Designing a minibinder against a putative pre-16S rRNA nuclease

The target is a putative pre-16S rRNA nuclease from the Parcubacteria group, possibly a single domain of the protein. Its binding site combines exposed strands, neighbouring helices and their loops, with nonpolar side chains flanked by acidic ones. All structures and outcomes here are computed, so the effects are plausible predictions that no measurement has verified.

Target sequence: MNYLGIDYGEKRVGLATGNDEIKLASPFLILENKGRDFLVEEIKKICLEENIQKIVVGMPLTMKSEEGPEAKEIFRFVDFLKNNLTLPVETEDERFTSAMVDKLMAESGVKDRDAVAAMIILQSFFDRKK

Starting binder, 93 residues: DDDDDDDERRRYKYARKAQRVLADARRSGDLNPDAVRKLREILEPMSEAEANLFILNLRNVLRRNGLLDIDDDDSDYSIEDLFRAFREFLRRR

Predicted starting complex, target first:
Amino acid sequence: MNYLGIDYGEKRVGLATGNDEIKLASPFLILENKGRDFLVEEIKKICLEENIQKIVVGMPLTMKSEEGPEAKEIFRFVDFLKNNLTLPVETEDERFTSAMVDKLMAESGVKDRDAVAAMIILQSFFDRKK
Amino acid sequence: DDDDDDDERRRYKYARKAQRVLADARRSGDLNPDAVRKLREILEPMSEAEANLFILNLRNVLRRNGLLDIDDDDSDYSIEDLFRAFREFLRRR
């Protein structure tokens, strides 16, 4: 099955793709956050083009610790995806992925945090058994 | 200079192509030598940063699956060595 990983941000949205048979995530695209209607239309197009069967959205806080506007905005975004797409949408706790994002950026020299974060969110989802 | 958005999109197209070659190899049942050659050709024009990210993530995946040890600081693995290890990973699912 093909998966789309999403790192939702106020200014930019990072996207990654992966397949659960090869269990290797890759960065895919960075979108400007022009609003949720724009994002859903772009994500629909990408899901058709890349034959995506499931979406994984990073969640920076646990659901019980959702304070501040960022966590609330991500919950609303996930709800909006579920209501406008026929695909399953899951969340992945990204509290423990931040250190890996920082490490990979430092070691690789890639500067696009959003794309790396999306990749690591999806990779964490594939790697959960370890 | 007017290079605001093209670089970001071009930067990630090679990683995506590499992922597709790996997926095709999985569907055909093995990562044959021709697929390894294609992967090398895709990785070669990558920027240094993008290539490093791809290799680092591949190494992390292989390490978590017991196909590579946590090794010395020196990188002794060739790209071909990593792809041979990844072929074993695909056989395990």

At the start, binder helix 1 lies along the target's strands and reaches target E50 and D112. Helix 3 rests against target L104, V110 and M119, and helix 4 meets target I22 to L24. Below, residues belong to the binder unless labelled as the target's. Each mutant is made from, and compared with, the best design so far.

1. R26→V/R93→N removes two arginines. R26, in helix 1, rests on target I22, while R93, at the chain's end, only grazes target K23. The R26→V/R93→N variant shows roughly unchanged predicted binding and is not kept. V26 just brushes target E21 and I22, N93 remains marginal, and a salt bridge appears between R9 and target E42. Neither arginine seems essential.

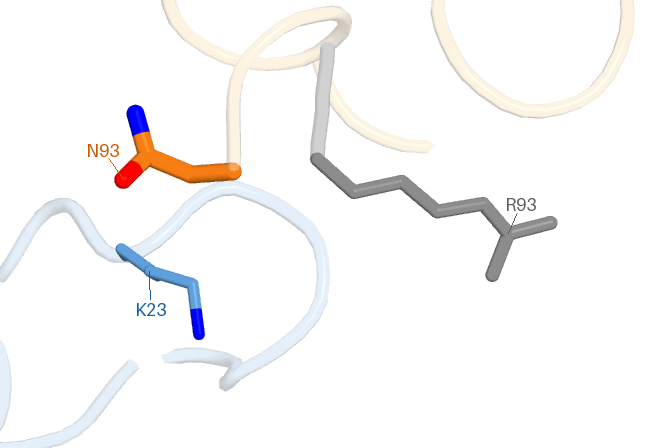
R93→N near target K23, with the old side chain gray, the new one orange and target residues blue. Throughout, dashed lines are the polar contacts of just the one model drawn; the discussion ignores those that don't recur across predictions.

2. N52→T/L53→G changes neighbours in helix 3. N52 lies against target S108, and L53 sits among target L104, V110 and M119. For this pair, the model expects binding to fall sharply, and the mutant is dropped. No reliable complex emerges. Glycine probably empties a hydrophobic contact and loosens the helix, though the threonine may contribute.

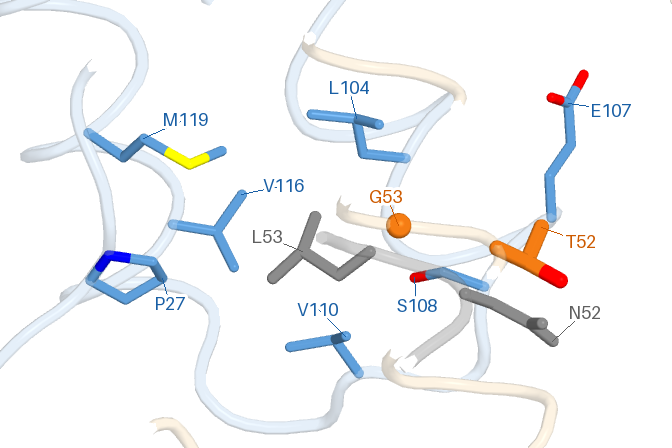
L53→G and N52→T with target L104, S108, V110 and M119.

3. R9→F/A15→M/R16→Q/E48→Q mostly concerns helix 1. R16 touches target F28 and forms a salt bridge with target E50. R9, A15 and E48 only skim target L29, S26/P27 and S108, respectively. For this mutant, predicted binding to the target is about steady, and it is not kept. F9 now meets target F28 and L29, and M15 covers target S26 and P27. Q16 stays on target F28 but has no salt bridge, and F54, F89 and L90 lose their contacts with target I22 to L24. The gains and losses may cancel.

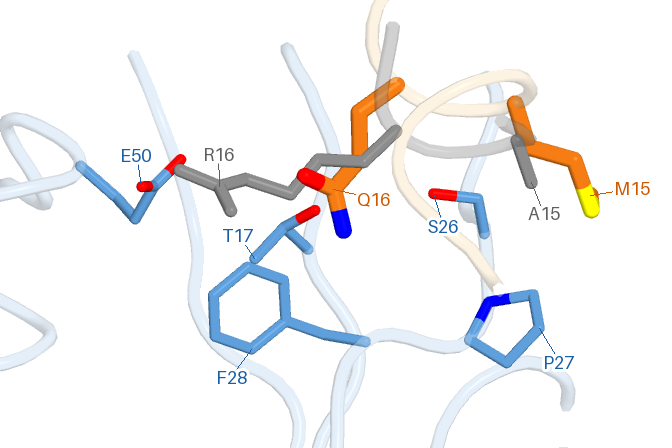
R16→Q and A15→M with target S26, P27, F28 and E50.

4. L22→W/A49→W introduces two tryptophans. L22, in helix 1, lightly touches target I22 and L24, and A49, in helix 3, sits against the target loop at G109 and V110. The variant shows poorer predicted binding and is discarded. Its placement on the target is uncertain. An alanine so close to a loop may leave no room for a large ring, but either replacement could be responsible.

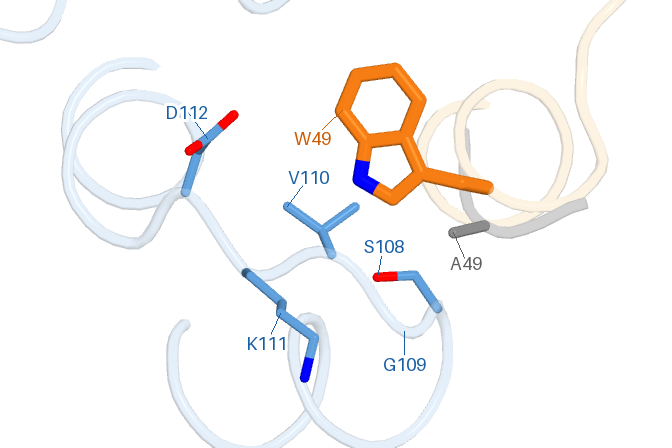
A49→W beside target residues S108 to D112.

5. E8→Q/Y12→M/L56→F/F86→H spans three helices. E8 grazes target I30, while Y12 lies against target P27, F28 and A115 and hydrogen-bonds to target D112. L56 touches target L104, E107 and S108, and F86 touches target I22 and L24. Here the model expects binding to fall steeply, so the starting design stays. The mutant has no dependable bound arrangement. Methionine lacks tyrosine's ring and hydroxyl, a plausible cause, though several contacts change at once.

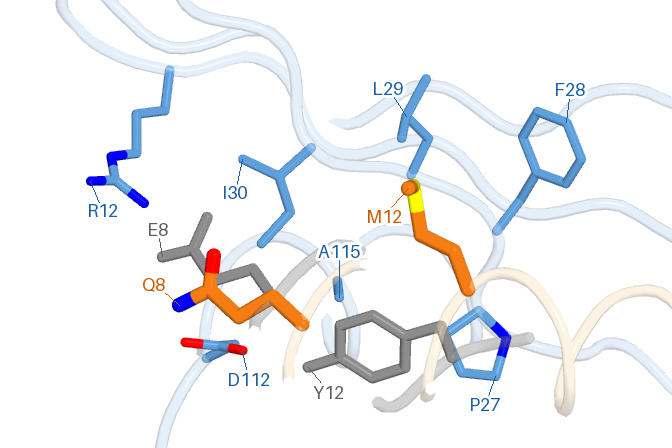
Y12→M and E8→Q, overlaid on the earlier design's pose, with target P27, F28, I30 and D112.

6. R9→K/N52→R/N60→R/V61→R adds positive charge to helix 3. R9 skims target L29, N52 rests on target S108, N60 is just within reach of target M100 and L104, and V61 touches target L24 and Q123. For these replacements, predicted binding is higher, and the mutant becomes the best design so far. R61 forms a salt bridge with target D127 and hydrogen-bonds to the backbone of target I22 and K23. R52 bonds to the backbone of target E107, R60 lies on target M100, and K9 meets target L29, although close to the like charge of target K45. F89 and L90 lose their contacts. Arginine's reach probably suits the acidic and backbone oxygens around the site, but no replacement can be credited alone.

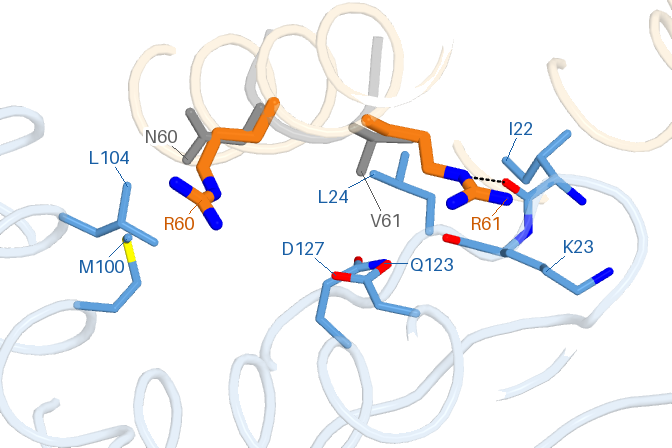
V61→R and N60→R with target I22, K23, M100 and D127.

7. R27→I/L53→V introduces two branched side chains. R27, in helix 1, touches target E21, and L53 now contacts target P27, L104, S108, V110 and M119. The R27→I/L53→V variant shows poorer binding in the model and is set aside. I27 still touches target E21, but V53 no longer reaches target L104, and A49 loses target G109. Valine may be too short for this hollow, and removing a positive charge beside a glutamate may also cost something.

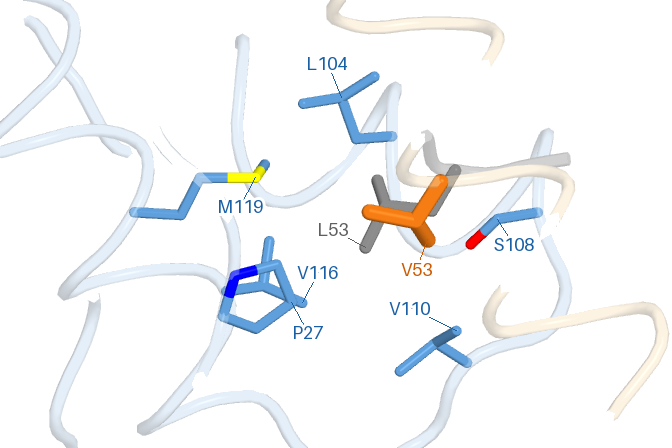
L53→V among target P27, L104, V110 and M119.

8. L53→H/L56→D makes two helix 3 leucines polar. L53 occupies the hollow by target V110 and M119, and L56 lies along target L104, E107 and S108. For L53→H/L56→D, the model expects binding to drop a long way, and the leucines stay. It cannot place the mutant with confidence. Burying polar groups is likely costly here, and D56 would bring a negative charge near target E107.

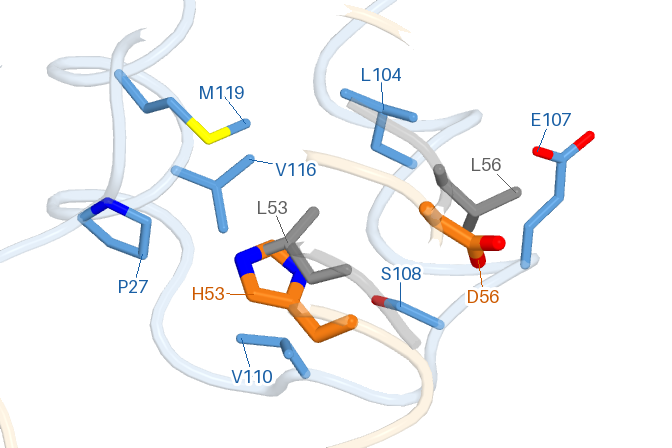
L53→H and L56→D, overlaid on the earlier design's pose, with target L104, E107, V110 and M119.

9. E8→T/R16→K/Q19→H/A23→I reworks helix 1. E8 brushes target L29, R16 touches target T17 and pairs with target E50, and A23 touches target E21. Q19 hydrogen-bonds to target T17, S26 and the backbone of target L24. For this set, computed binding is about level, and nothing is carried forward. K16 keeps the salt bridge, T8 meets target L29, and I23 meets target N19 and I22. H19 lies across target I22, L24 and A25 while still bonding to target S26. R20 loses a salt bridge to target E50. Added packing may offset the lost polar contacts.

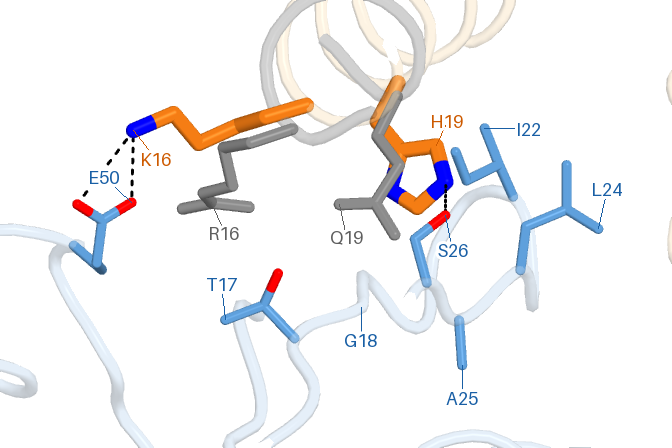
Q19→H and R16→K with target T17, L24, S26 and E50.

10. A15→V/Q19→T/L22→Q/R26→E follows one face of helix 1. A15 skims target S26, Q19 bonds to target T17, L24 and S26, L22 rests on target I22, and R26 touches target E21 and I22. The variant shows much poorer predicted binding and is dropped. No credible complex is found. Possible causes include a shorter reach at position 19, a polar group against target I22, and repulsion between E26 and target E21.

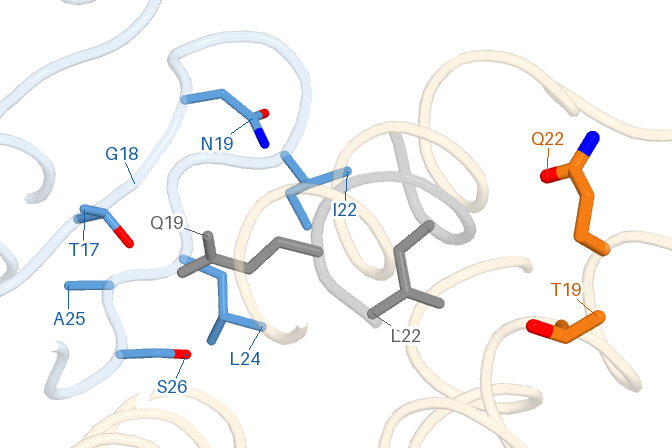
Q19→T and L22→Q, overlaid on the earlier design's pose, with target T17, I22, L24 and S26.

11. N57→M/D72→R changes helix 3 and a loop. N57 touches target L24 and M119 and hydrogen-bonds to target Q123 and the backbone of target A25. D72 has no lasting contact with the target. For N57→M/D72→R, the model expects binding to rise, and this becomes the best design so far. M57 gives up the hydrogen bonds and nestles against target L104, M119 and Q123. F54 and L58 ease off target L24, and Q19 loses its bond to target T17. Filling nonpolar space with a flexible side chain is the likelier explanation, since R72 makes no steady contact either, though its charge could act indirectly.

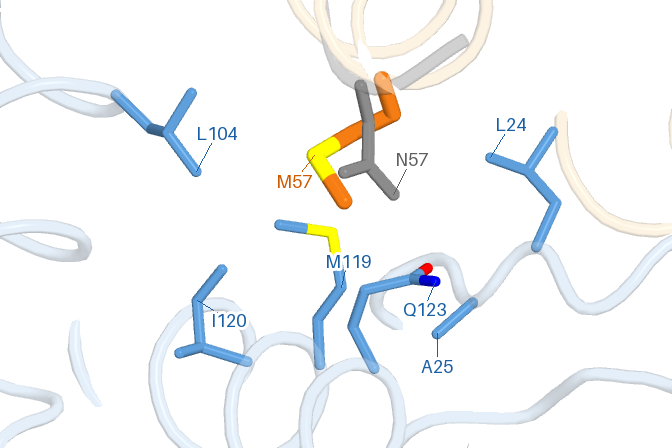
N57→M with target A25, L104, M119 and Q123.

12. Q19→I/F89→W alters helices 1 and 4. Q19 hydrogen-bonds to target S26 and the backbone of target L24, while F89 has no consistent contact. For Q19→I/F89→W, modelled binding to the target is higher, making this the best design so far. I19 covers target I22, L24 and A25, and W89 reaches target I22. Y12 adds a contact with target V110, while R60 loses a salt bridge to target D127. Covering the exposed hydrophobic patch seems worth more than the glutamine's hydrogen bonds, though the two replacements are not tested separately.

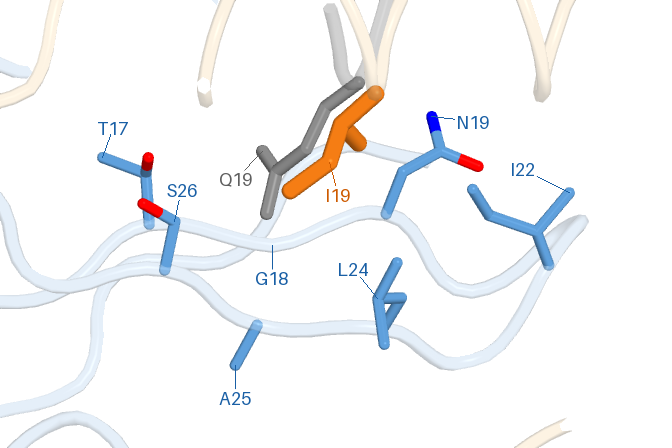
Q19→I with target I22, L24, A25 and S26.

13. Y12→I/L22→I puts two isoleucines in helix 1. Y12 contacts target P27, F28 and V110 and bonds to target D112, and L22 leans on target I22. The variant shows far poorer predicted binding and is not kept. The model settles on no clear complex. As in mutant 5, a nonpolar side chain may be unable to replace tyrosine's ring and hydroxyl, although the changed branching at position 22 could also matter.

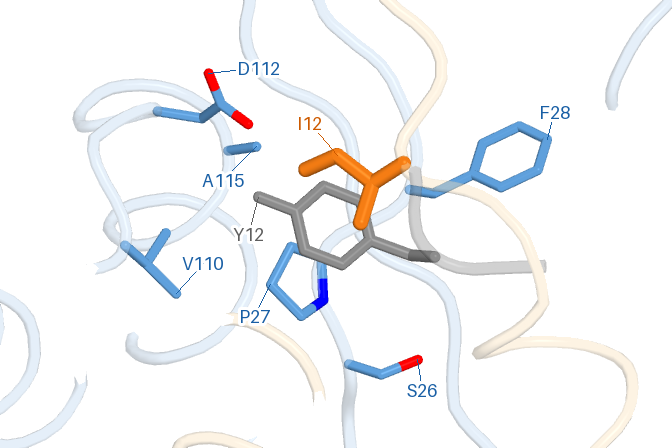
Y12→I with target P27, F28, V110 and D112.

14. E8→F/A15→V/I19→V/R20→L makes helix 1 less charged. E8 grazes target F28 to I30, and A15 grazes target S26. I19 covers target I22, L24 and A25, and R20 pairs with target E50. For this mutant, the model expects binding to fall, and it is set aside. F8 spreads over target F28 to I30, D112 and A115, and V15 meets target S26. However, V19 no longer reaches target A25, and L20 cannot form the salt bridge. Extra contact at the edge apparently fails to offset those losses, or the helical stability that valines can cost.

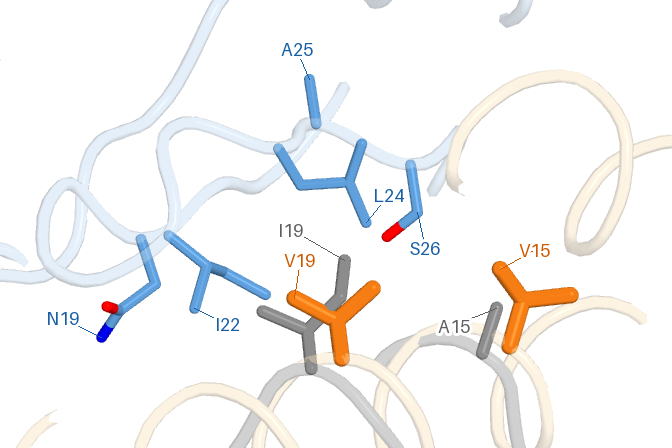
I19→V and A15→V with target I22, L24, A25 and S26.

15. R20→H/E50→N replaces two charged residues. R20 forms a salt bridge with target E50, and the binder's own E50, in helix 3, just brushes target V110. For R20→H/E50→N, predicted binding is essentially steady, and the mutant is not adopted. H20 only skims target N2, N50 stays marginal, and Y12 loses its contact with target V110. The R20 salt bridge seems dispensable, so its loss alone is unlikely to explain mutant 14.

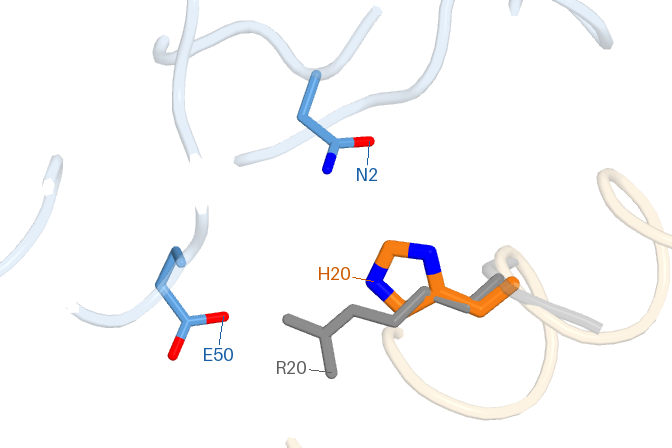
R20→H with target N2 and E50.

16. R11→Y/I19→W/L22→N/R26→K again changes helix 1. R11 forms a salt bridge with target D112, I19 covers target I22, L24 and A25, L22 touches target I22, and R26 touches target E21 and I22. The variant shows much weaker predicted binding and is discarded. Its bound position cannot be modelled reliably. Tryptophan may crowd the strand, asparagine is a poor match for target I22, and tyrosine cannot keep the salt bridge, but these effects cannot be separated.

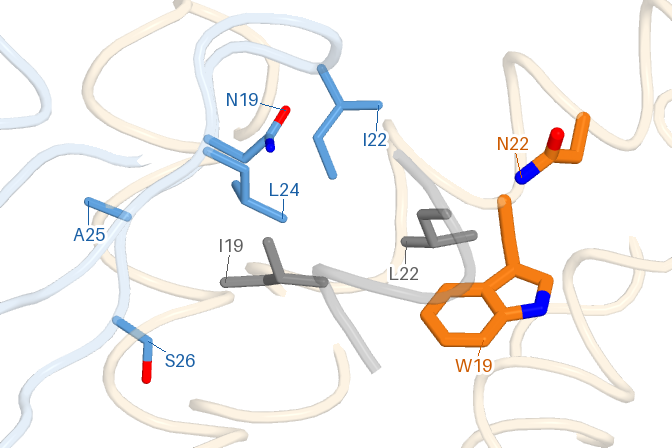
I19→W and L22→N, overlaid on the earlier design's pose, with target I22, L24 and A25.

17. L22→A/M57→Q changes one residue in each main binding helix. L22 rests on target I22, and M57 on target L104, M119 and Q123. For L22→A/M57→Q, the model expects binding to decline, so both old residues stay. A22 still touches target I22, but Q57 keeps only target M119, while L53 regains target L104. Together with mutant 11, this suggests that position 57 prefers methionine to an amide, though the smaller alanine may share the cost.

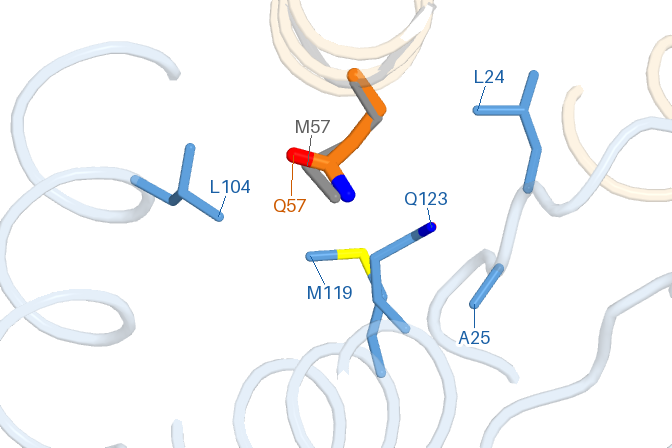
M57→Q with target L104, M119 and Q123.

18. L53→A/F54→Q changes adjacent residues in helix 3. L53 contacts target P27, S108, V110 and M119, whereas F54 now only grazes target L24. For L53→A/F54→Q, predicted binding to the target is far lower, and the mutant is dropped. No trustworthy complex results. Alanine probably leaves the hollow underfilled, consistent with the glycine and valine mutants, and losing F54 might also disturb the binder's own fold.

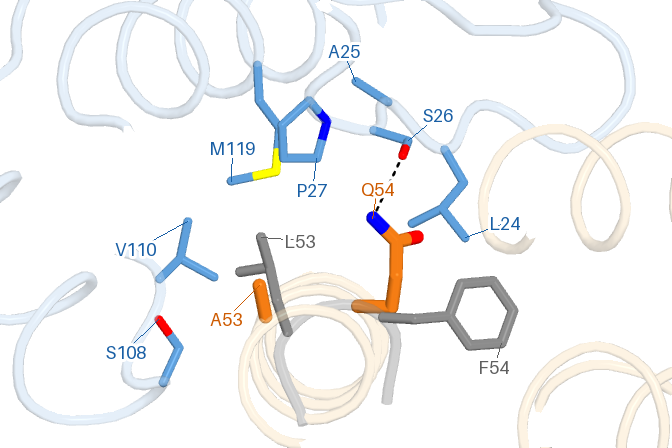
L53→A and F54→Q with target L24, P27, V110 and M119.

The best design overall is mutant 12, which carries R9→K/Q19→I/N52→R/N57→M/N60→R/V61→R/D72→R/F89→W. Its predicted binding is far better than that of the start, and its interface is modelled with confidence.

Final sequence: DDDDDDDEKRRYKYARKAIRVLADARRSGDLNPDAVRKLREILEPMSEAEARLFILMLRRRLRRNGLLDIDRDDSDYSIEDLFRAFREWLRRR

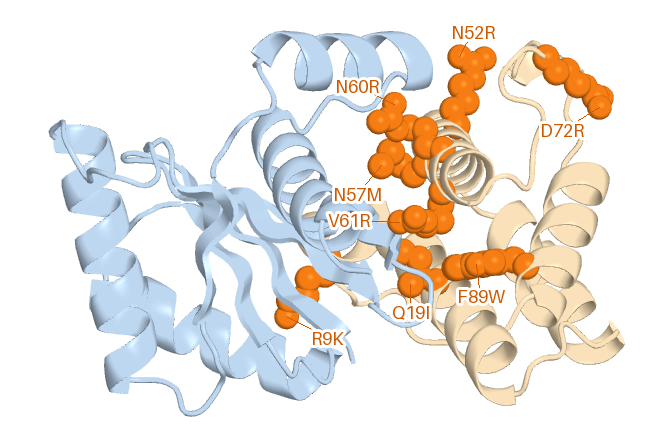
The whole final complex, with the target pale blue, the binder pale orange and side chains that differ from the start as orange spheres.

The predictions favor a binder that covers two hydrophobic patches, although every inference rests on replacements made in groups. Around target L104, V110 and M119, they favor leucine at position 53 and methionine at 57, with L56 alongside and a small residue at 49. Around target I22, L24 and A25, they favor medium-sized nonpolar side chains, isoleucine at 19 and leucine at 22, supported by aromatic F86 and W89. Between the patches, they favor tyrosine at 12, which both lies against target P27 and F28 and hydrogen-bonds to target D112.

At the rim, the predictions favor long, positive side chains. In the final model, K9 pairs with target E49, R11 with target D112, R16 and R20 with target E50, and R61 and R64 with target D127. Some are negotiable, since mutants lacking R16, R20 or R26 hold their predicted binding. The modelled outcomes argue against shrinking L53 or making it polar, replacing Y12 with a non-aromatic residue, and changing L22. They also caution against tryptophan at 19 or 49 and acidic residues facing target E21 or E107.